# A minibinder against a SpoIIAA-like protein

The starting design is a helical minibinder of 74 residues that lies across the strands of a SpoIIAA-like protein from Alphaproteobacteria. Every structure here is computed, and every verdict on binding comes from prediction rather than measurement.

Target sequence: MPLHWKIAPLEQMVVCVSEGVVSKDELMAYFKALEEAGAGCYRKLLDASRAECHLSADETADLAACAKSLKGPGTPGPMAIFTGSSGNDEFVRSVSALLRPGRRLRTFSTIHAARRWLDSAPLGRTS

Starting design: MSEKERREMRELYRVVKVFIRMLYGEEGEESIERLERLYEEGGKGYEKIKKLYEYFRAPRDMNFEEFVRFFNSL

Folding the sequences together gives this model.
Amino acid sequence: MPLHWKIAPLEQMVVCVSEGVVSKDELMAYFKALEEAGAGCYRKLLDASRAECHLSADETADLAACAKSLKGPGTPGPMAIFTGSSGNDEFVRSVSALLRPGRRLRTFSTIHAARRWLDSAPLGRTS
Amino acid sequence: MSEKERREMRELYRVVKVFIRMLYGEEGEESIERLERLYEEGGKGYEKIKKLYEYFRAPRDMNFEEFVRFFNSL
Repeated sequence: MPLHWKIAPLEQMVVCVSEGVVSKDELMAYFKALEEAGAGCYRKLLDASRAECHLSADETADLAACAKSLKGPGTPGPMAIFTGSSGNDEFVRSVSALLRPGRRLRTFSTIHAARRWLDSAPLGRTS
Repeated sequence: MSEKERREMRELYRVVKVFIRMLYGEEGEESIERLERLYEEGGKGYEKIKKLYEYFRAPRDMNFEEFVRFFNSL
């Protein structure tokens, strides 16, 4: 299973690790877990340094609709993506296409920088 | 261990290590060292790493002391 996640309700955070090619079915399972936990608006930290995603346009549209429907209070928290030192533009584009409206996204070359950005984000953020 | 099991063990080891780093930072470093020793044990370590992964997948908060107690119980 190439997508792994932990939902942390007290911190209102989801951490994710991708290990290879992430499919539509895996993303659907992830979204269902978020819905069941009421975590749709939690802030997110994603390790995408070893991730690939090859979604069709139809798959992307289906997943984007699912992501918009997720339960959660308030405005979606920011998403920090650790891409490694080389970057991962294709995967970041796939993730960007699935974002709920209002969720801010930023990429980082280290997990430390990603975590600091998430921890420092104030209400009404300007990133 | 089968080739499939070796691939799964490598994957779960890396995922659990990243979870510890993301959730606990420097407090987690000793736990990461212990995780590395489990990985070096092969099949016996594989069963324990699967339990650590399932621990993180269960709906619970980021309590470090509770995590360490669970890890010590394996």

The binder's first helix lays Val15, Val18, Phe19, Met22 and Leu23 over a target surface that includes His4, Val15, Val17, Leu45 and Asp47. The end of its third helix and the following loop make backbone hydrogen bonds to target Lys6, while binder Asp61 reaches target Leu10. Each mutant is made from, and compared with, the best design so far.

## The rim of the interface

### What happens with D61S in the binder's loop?

Result: Predicted affinity stays about the same. Binder Asp61 rests against target Leu10 and hydrogen-bonds to its backbone, whereas the shorter serine keeps no steady contact. Those contacts appear to add little in the starting design, which is retained.

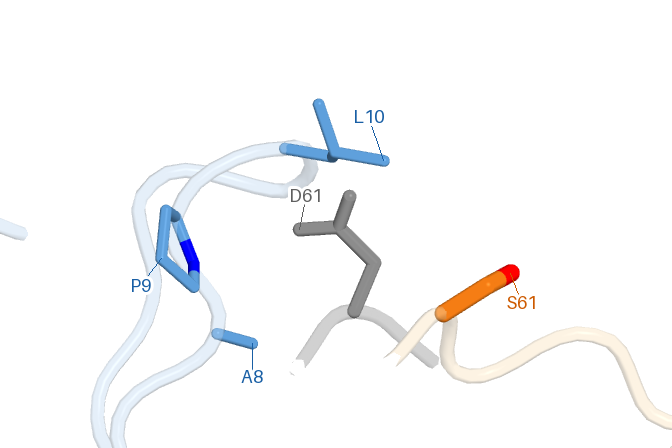
D61S beside target Ala8, Pro9 and Leu10, with the old side chain in gray, the new one in orange and target residues in blue. These views use one predicted model apiece and draw its polar contacts as dashes; the description keeps to bonds found in a majority of the models.

### What does R14W do in the first helix?

Result: The substitution is expected to hurt badly. Binder Arg14 lies against target Arg50 despite their shared positive charge. Tryptophan removes that pairing and touches both Arg50 and Glu19 of the target, so the contacts do not explain the loss. A large aromatic ring may simply suit this charged patch poorly.

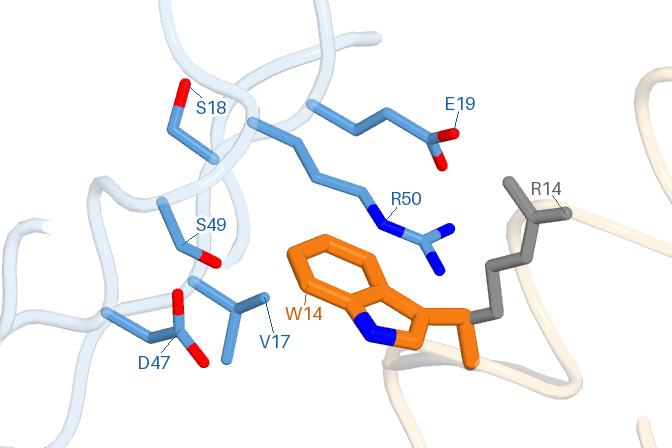
R14W with target Glu19, Asp47 and Arg50 nearby.

### How does R57W fare in the third helix?

Result: Little changes in predicted affinity. Binder Arg57 only grazes target Trp5, and tryptophan leans on target Met1 instead. A contact with the very end of a chain, which is often mobile, may be worth little.

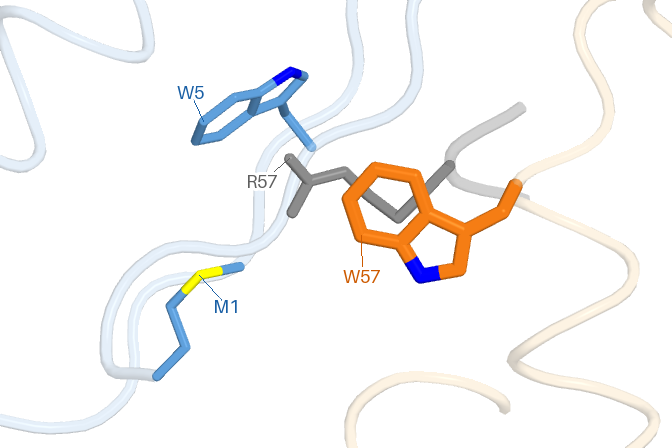
R57W alongside target Met1 and Trp5.

## The first helix over the target's strands

### What follows from F19Q?

Result: Predicted affinity holds roughly level. Binder Phe19 spans target His4, Trp5, Lys6, Val15 and Val17, and glutamine keeps only Val17. Other contacts shift: binder Leu23 reaches target Ala8 and Glu11, and a backbone hydrogen bond to target Lys6 passes from binder Phe56 to Tyr55. This rearrangement may offset the missing ring.

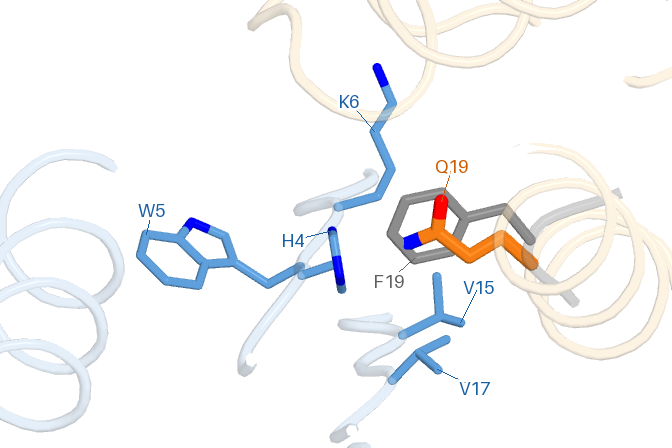
F19Q among target His4, Trp5, Lys6, Val15 and Val17.

### What is the effect of V15E?

Result: It is expected neither to help nor to hurt. Binder Val15 touches target His4 and Val17. Glutamate still meets Val17 and hydrogen-bonds to His4, but binder Glu11 loses its own bond to that histidine, so one bond may merely replace another. The starting design remains the best so far.

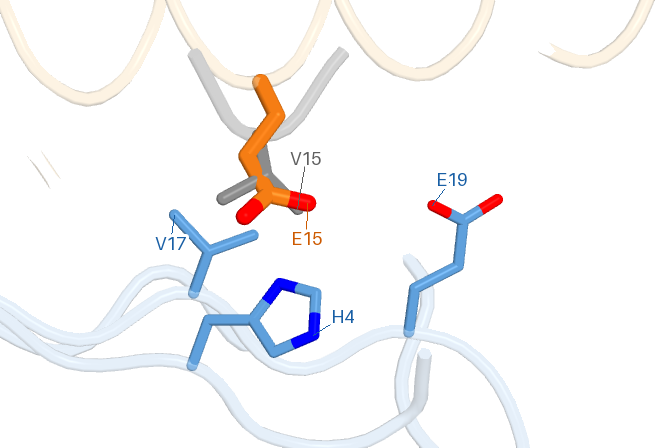
V15E next to target His4, Val17 and Glu19.

### What happens with V18S?

Result: Predicted affinity rises, and this mutant becomes the best design so far. Binder Val18 sits against target Val17 and Asp47. Serine gives up Val17 but hydrogen-bonds to Asp47, and binder Met62 gains a contact with target Lys6. The likely benefit is that the aspartate's carboxylate now has a polar partner in place of a hydrocarbon neighbour.

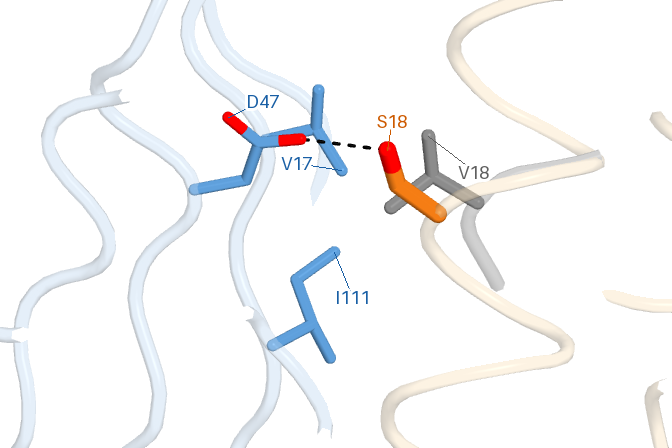
V18S with target Val17, Asp47 and Ile111.

## The loop and the strand surface

### What does D61S do with Ser18 in place?

Result: Again, predicted affinity scarcely moves. Here binder Asp61 only leans on target Leu10, and serine weakens that to a passing touch. There seems to be little to lose, and the aspartate stays.

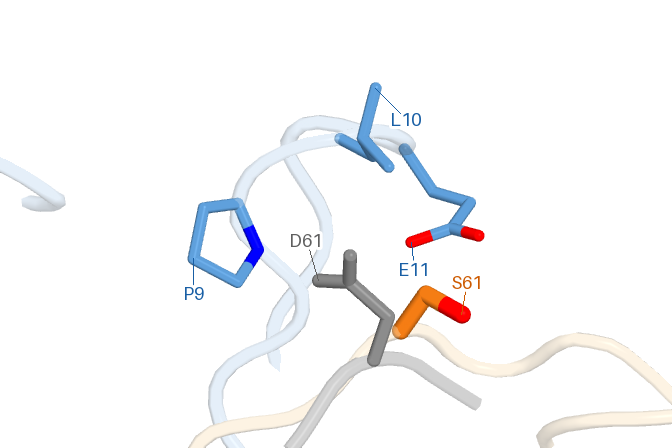
D61S near target Pro9, Leu10 and Glu11.

### How does V15T fare?

Result: No real change in binding is expected. Threonine has nearly the shape of valine and keeps the contacts with target His4 and Val17, which probably explains the tolerance. A salt bridge appears between binder Arg14 and target Glu19 without evident benefit.

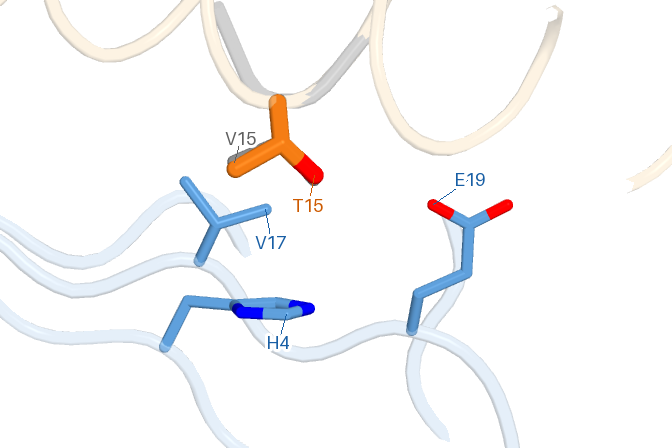
V15T beside target His4, Val17 and Glu19.

### What about V15Y at the same position?

Result: Predicted affinity falls sharply. Tyrosine keeps valine's partners, adds target Glu19, and hydrogen-bonds to target His4 and the backbone of Met1 and Pro2. Meanwhile, binder Glu11 loses touch with target Glu19, and binder Arg21 with target His112. Since glutamate and threonine are tolerated here, the bulky ring may disturb how the helix sits, whatever bonds it adds.

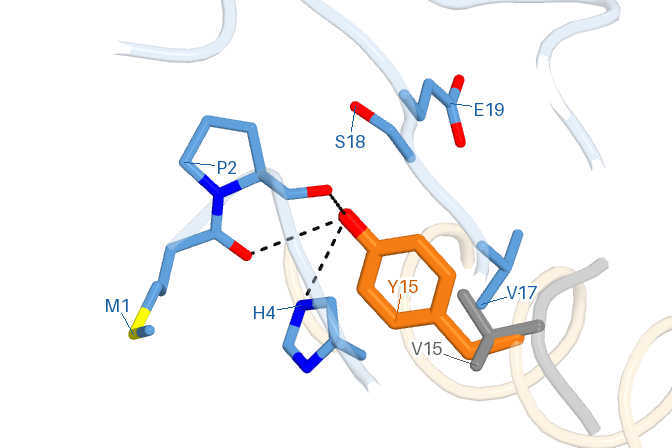
V15Y with target Met1, Pro2, His4, Val17 and Glu19.

### What follows from F19T?

Result: The mutant is predicted to bind about as well as the V18S design, which is kept. Binder Phe19 covers target His4, Trp5, Val15 and Val17, while threonine just brushes the two valines. Together with F19Q, this suggests that the ring matters less than its broad contact implies.

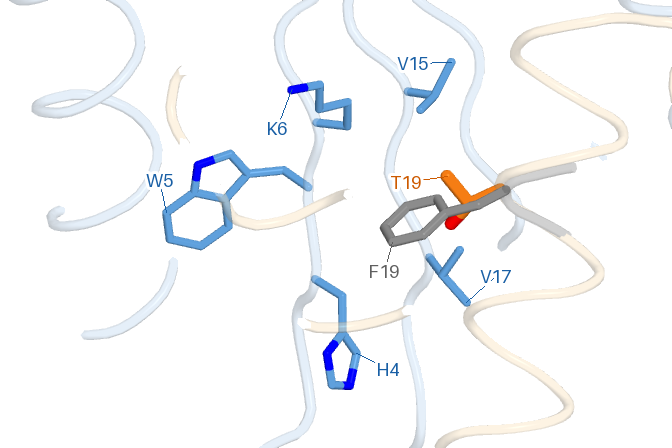
F19T facing target His4, Trp5, Val15 and Val17.

## The strand edge at target Lys6

### What is the effect of F56L in the third helix?

Result: This substitution is expected to help, and it joins V18S in the best design so far. Leucine makes the same backbone hydrogen bond to target Lys6 as phenylalanine. The gains lie further along, where binder Asp61 now touches target Ala8 and Pro9 and hydrogen-bonds to the backbone of target Glu11. The smaller side chain may act indirectly, letting the binder's loop settle against the target.

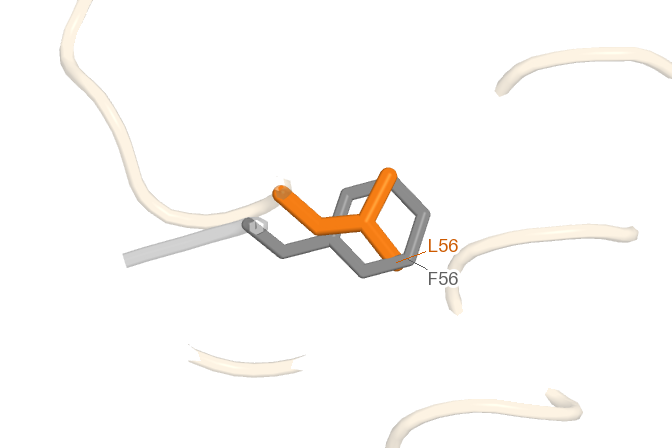
F56L in the binder, with no target residue close enough to be drawn.

## The Asp47 patch and the facing loops

### What does S18N do?

Result: Predicted affinity is essentially unchanged, so serine stays. Asparagine preserves the hydrogen bond to target Asp47, while its packing moves from that residue to target Ile111. This supports the idea that a polar partner for the aspartate is what counts.

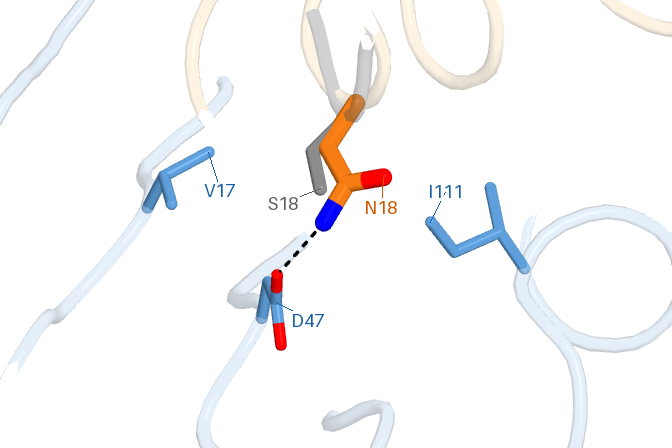
S18N beside target Val17, Asp47 and Ile111.

### How does M62W fare in the loop?

Result: It lowers predicted affinity. Binder Met62 only skims target Lys6, and tryptophan finds no lasting partner. Neighbouring Asp61 also loses its hydrogen bond to the backbone of target Glu11, suggesting that the added bulk unsettles the loop.

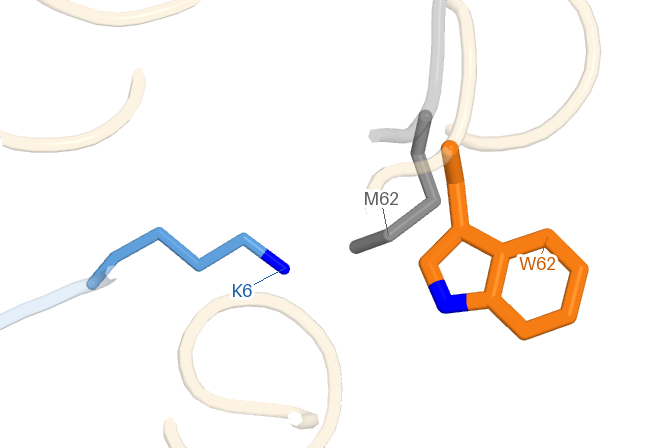
M62W near target Lys6.

### What happens with M22F in the first helix?

Result: Predicted affinity falls. Phenylalanine keeps methionine's contacts with target Val15, Leu45, Asp47 and Ile111 and the backbone hydrogen bond to Arg115, and adds Leu46. However, binder Leu23 leaves target Val15, and binder Asp61 leaves target Ala8 and Pro9. The rigid ring may fit at a cost elsewhere that new contacts from binder Met62 do not repay.

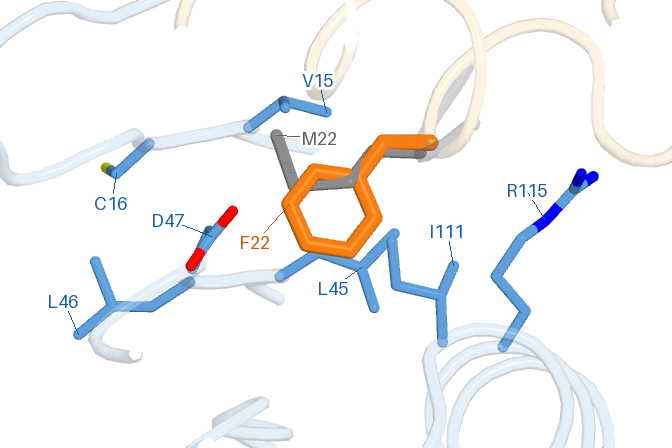
M22F among target Val15, Leu45, Leu46, Asp47, Ile111 and Arg115.

### What follows from D61W?

Result: The change is expected to hurt. Binder Asp61 now fits against target Ala8, Pro9 and Leu10 and hydrogen-bonds to the backbone of Leu10 and Glu11. Tryptophan touches target Ala8, Glu11 and Met13 but makes neither bond. A carboxylate is well suited to accepting bonds from backbone amides, and extra bulk seems a poor replacement.

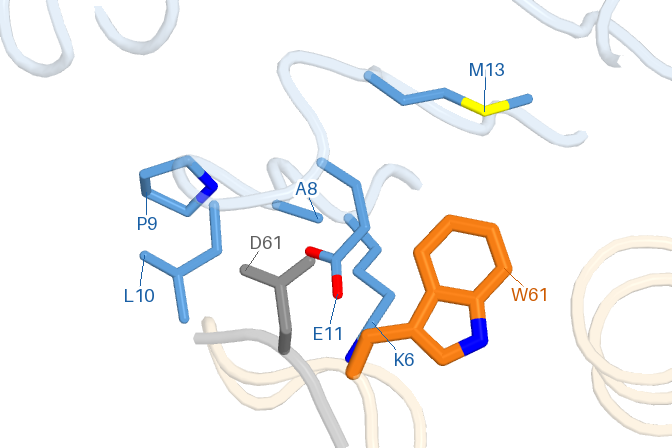
D61W with target Ala8, Pro9, Leu10, Glu11 and Met13.

### What is the effect of D61H?

Result: Predicted affinity drops here too. Histidine touches target Leu10 and hydrogen-bonds to target Glu11, removing the like-charge pairing that aspartate has with that glutamate. Yet it loses aspartate's backbone bonds and its contacts with target Ala8 and Pro9, which apparently matter more.

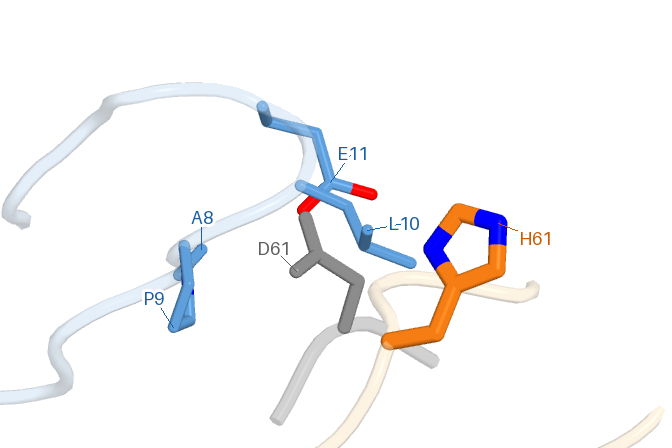
D61H beside target Ala8, Pro9, Leu10 and Glu11.

## The whole interface

The best design overall carries V18S and F56L, and its predicted affinity is far above that of the starting design.

Final design: MSEKERREMRELYRVVKSFIRMLYGEEGEESIERLERLYEEGGKGYEKIKKLYEYLRAPRDMNFEEFVRFFNSL

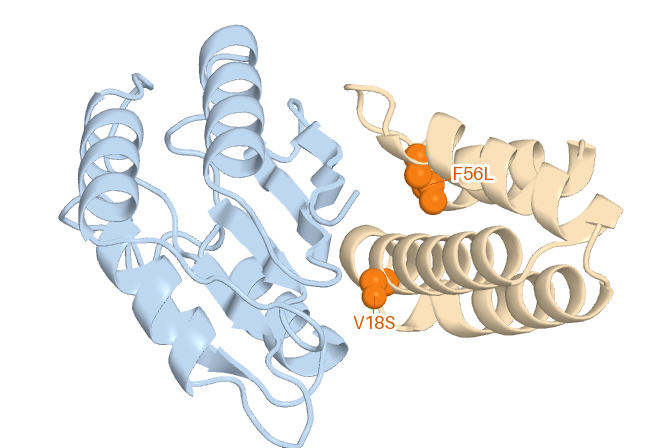
The final complex, with the target in pale blue, the binder in pale orange and the side chains from V18S and F56L as orange spheres.

On the binder's first helix, the predictions favor a small hydrogen-bonding residue, serine or asparagine, at position 18 opposite target Asp47. They prefer flexible methionine to phenylalanine at 22 and arginine to tryptophan at 14. Position 15 accepts valine, threonine or glutamate, and position 19 tolerates smaller polar residues. Binder Glu26 and Glu29 meet target Arg116 and His112, and binder Tyr53 bonds to target His4, but these positions are untested.

Along the strand edge, the predictions favor leucine at binder position 56, with backbone bonds from 56, 58 and 60 to target Lys6. With that leucine present, they prefer aspartate at 61, bonded to the target's loop backbone, over histidine or tryptophan. The main thing to avoid is a new aromatic ring at binder position 14, 15, 22, 61 or 62: each one tried there lowers predicted affinity, even when it adds contacts.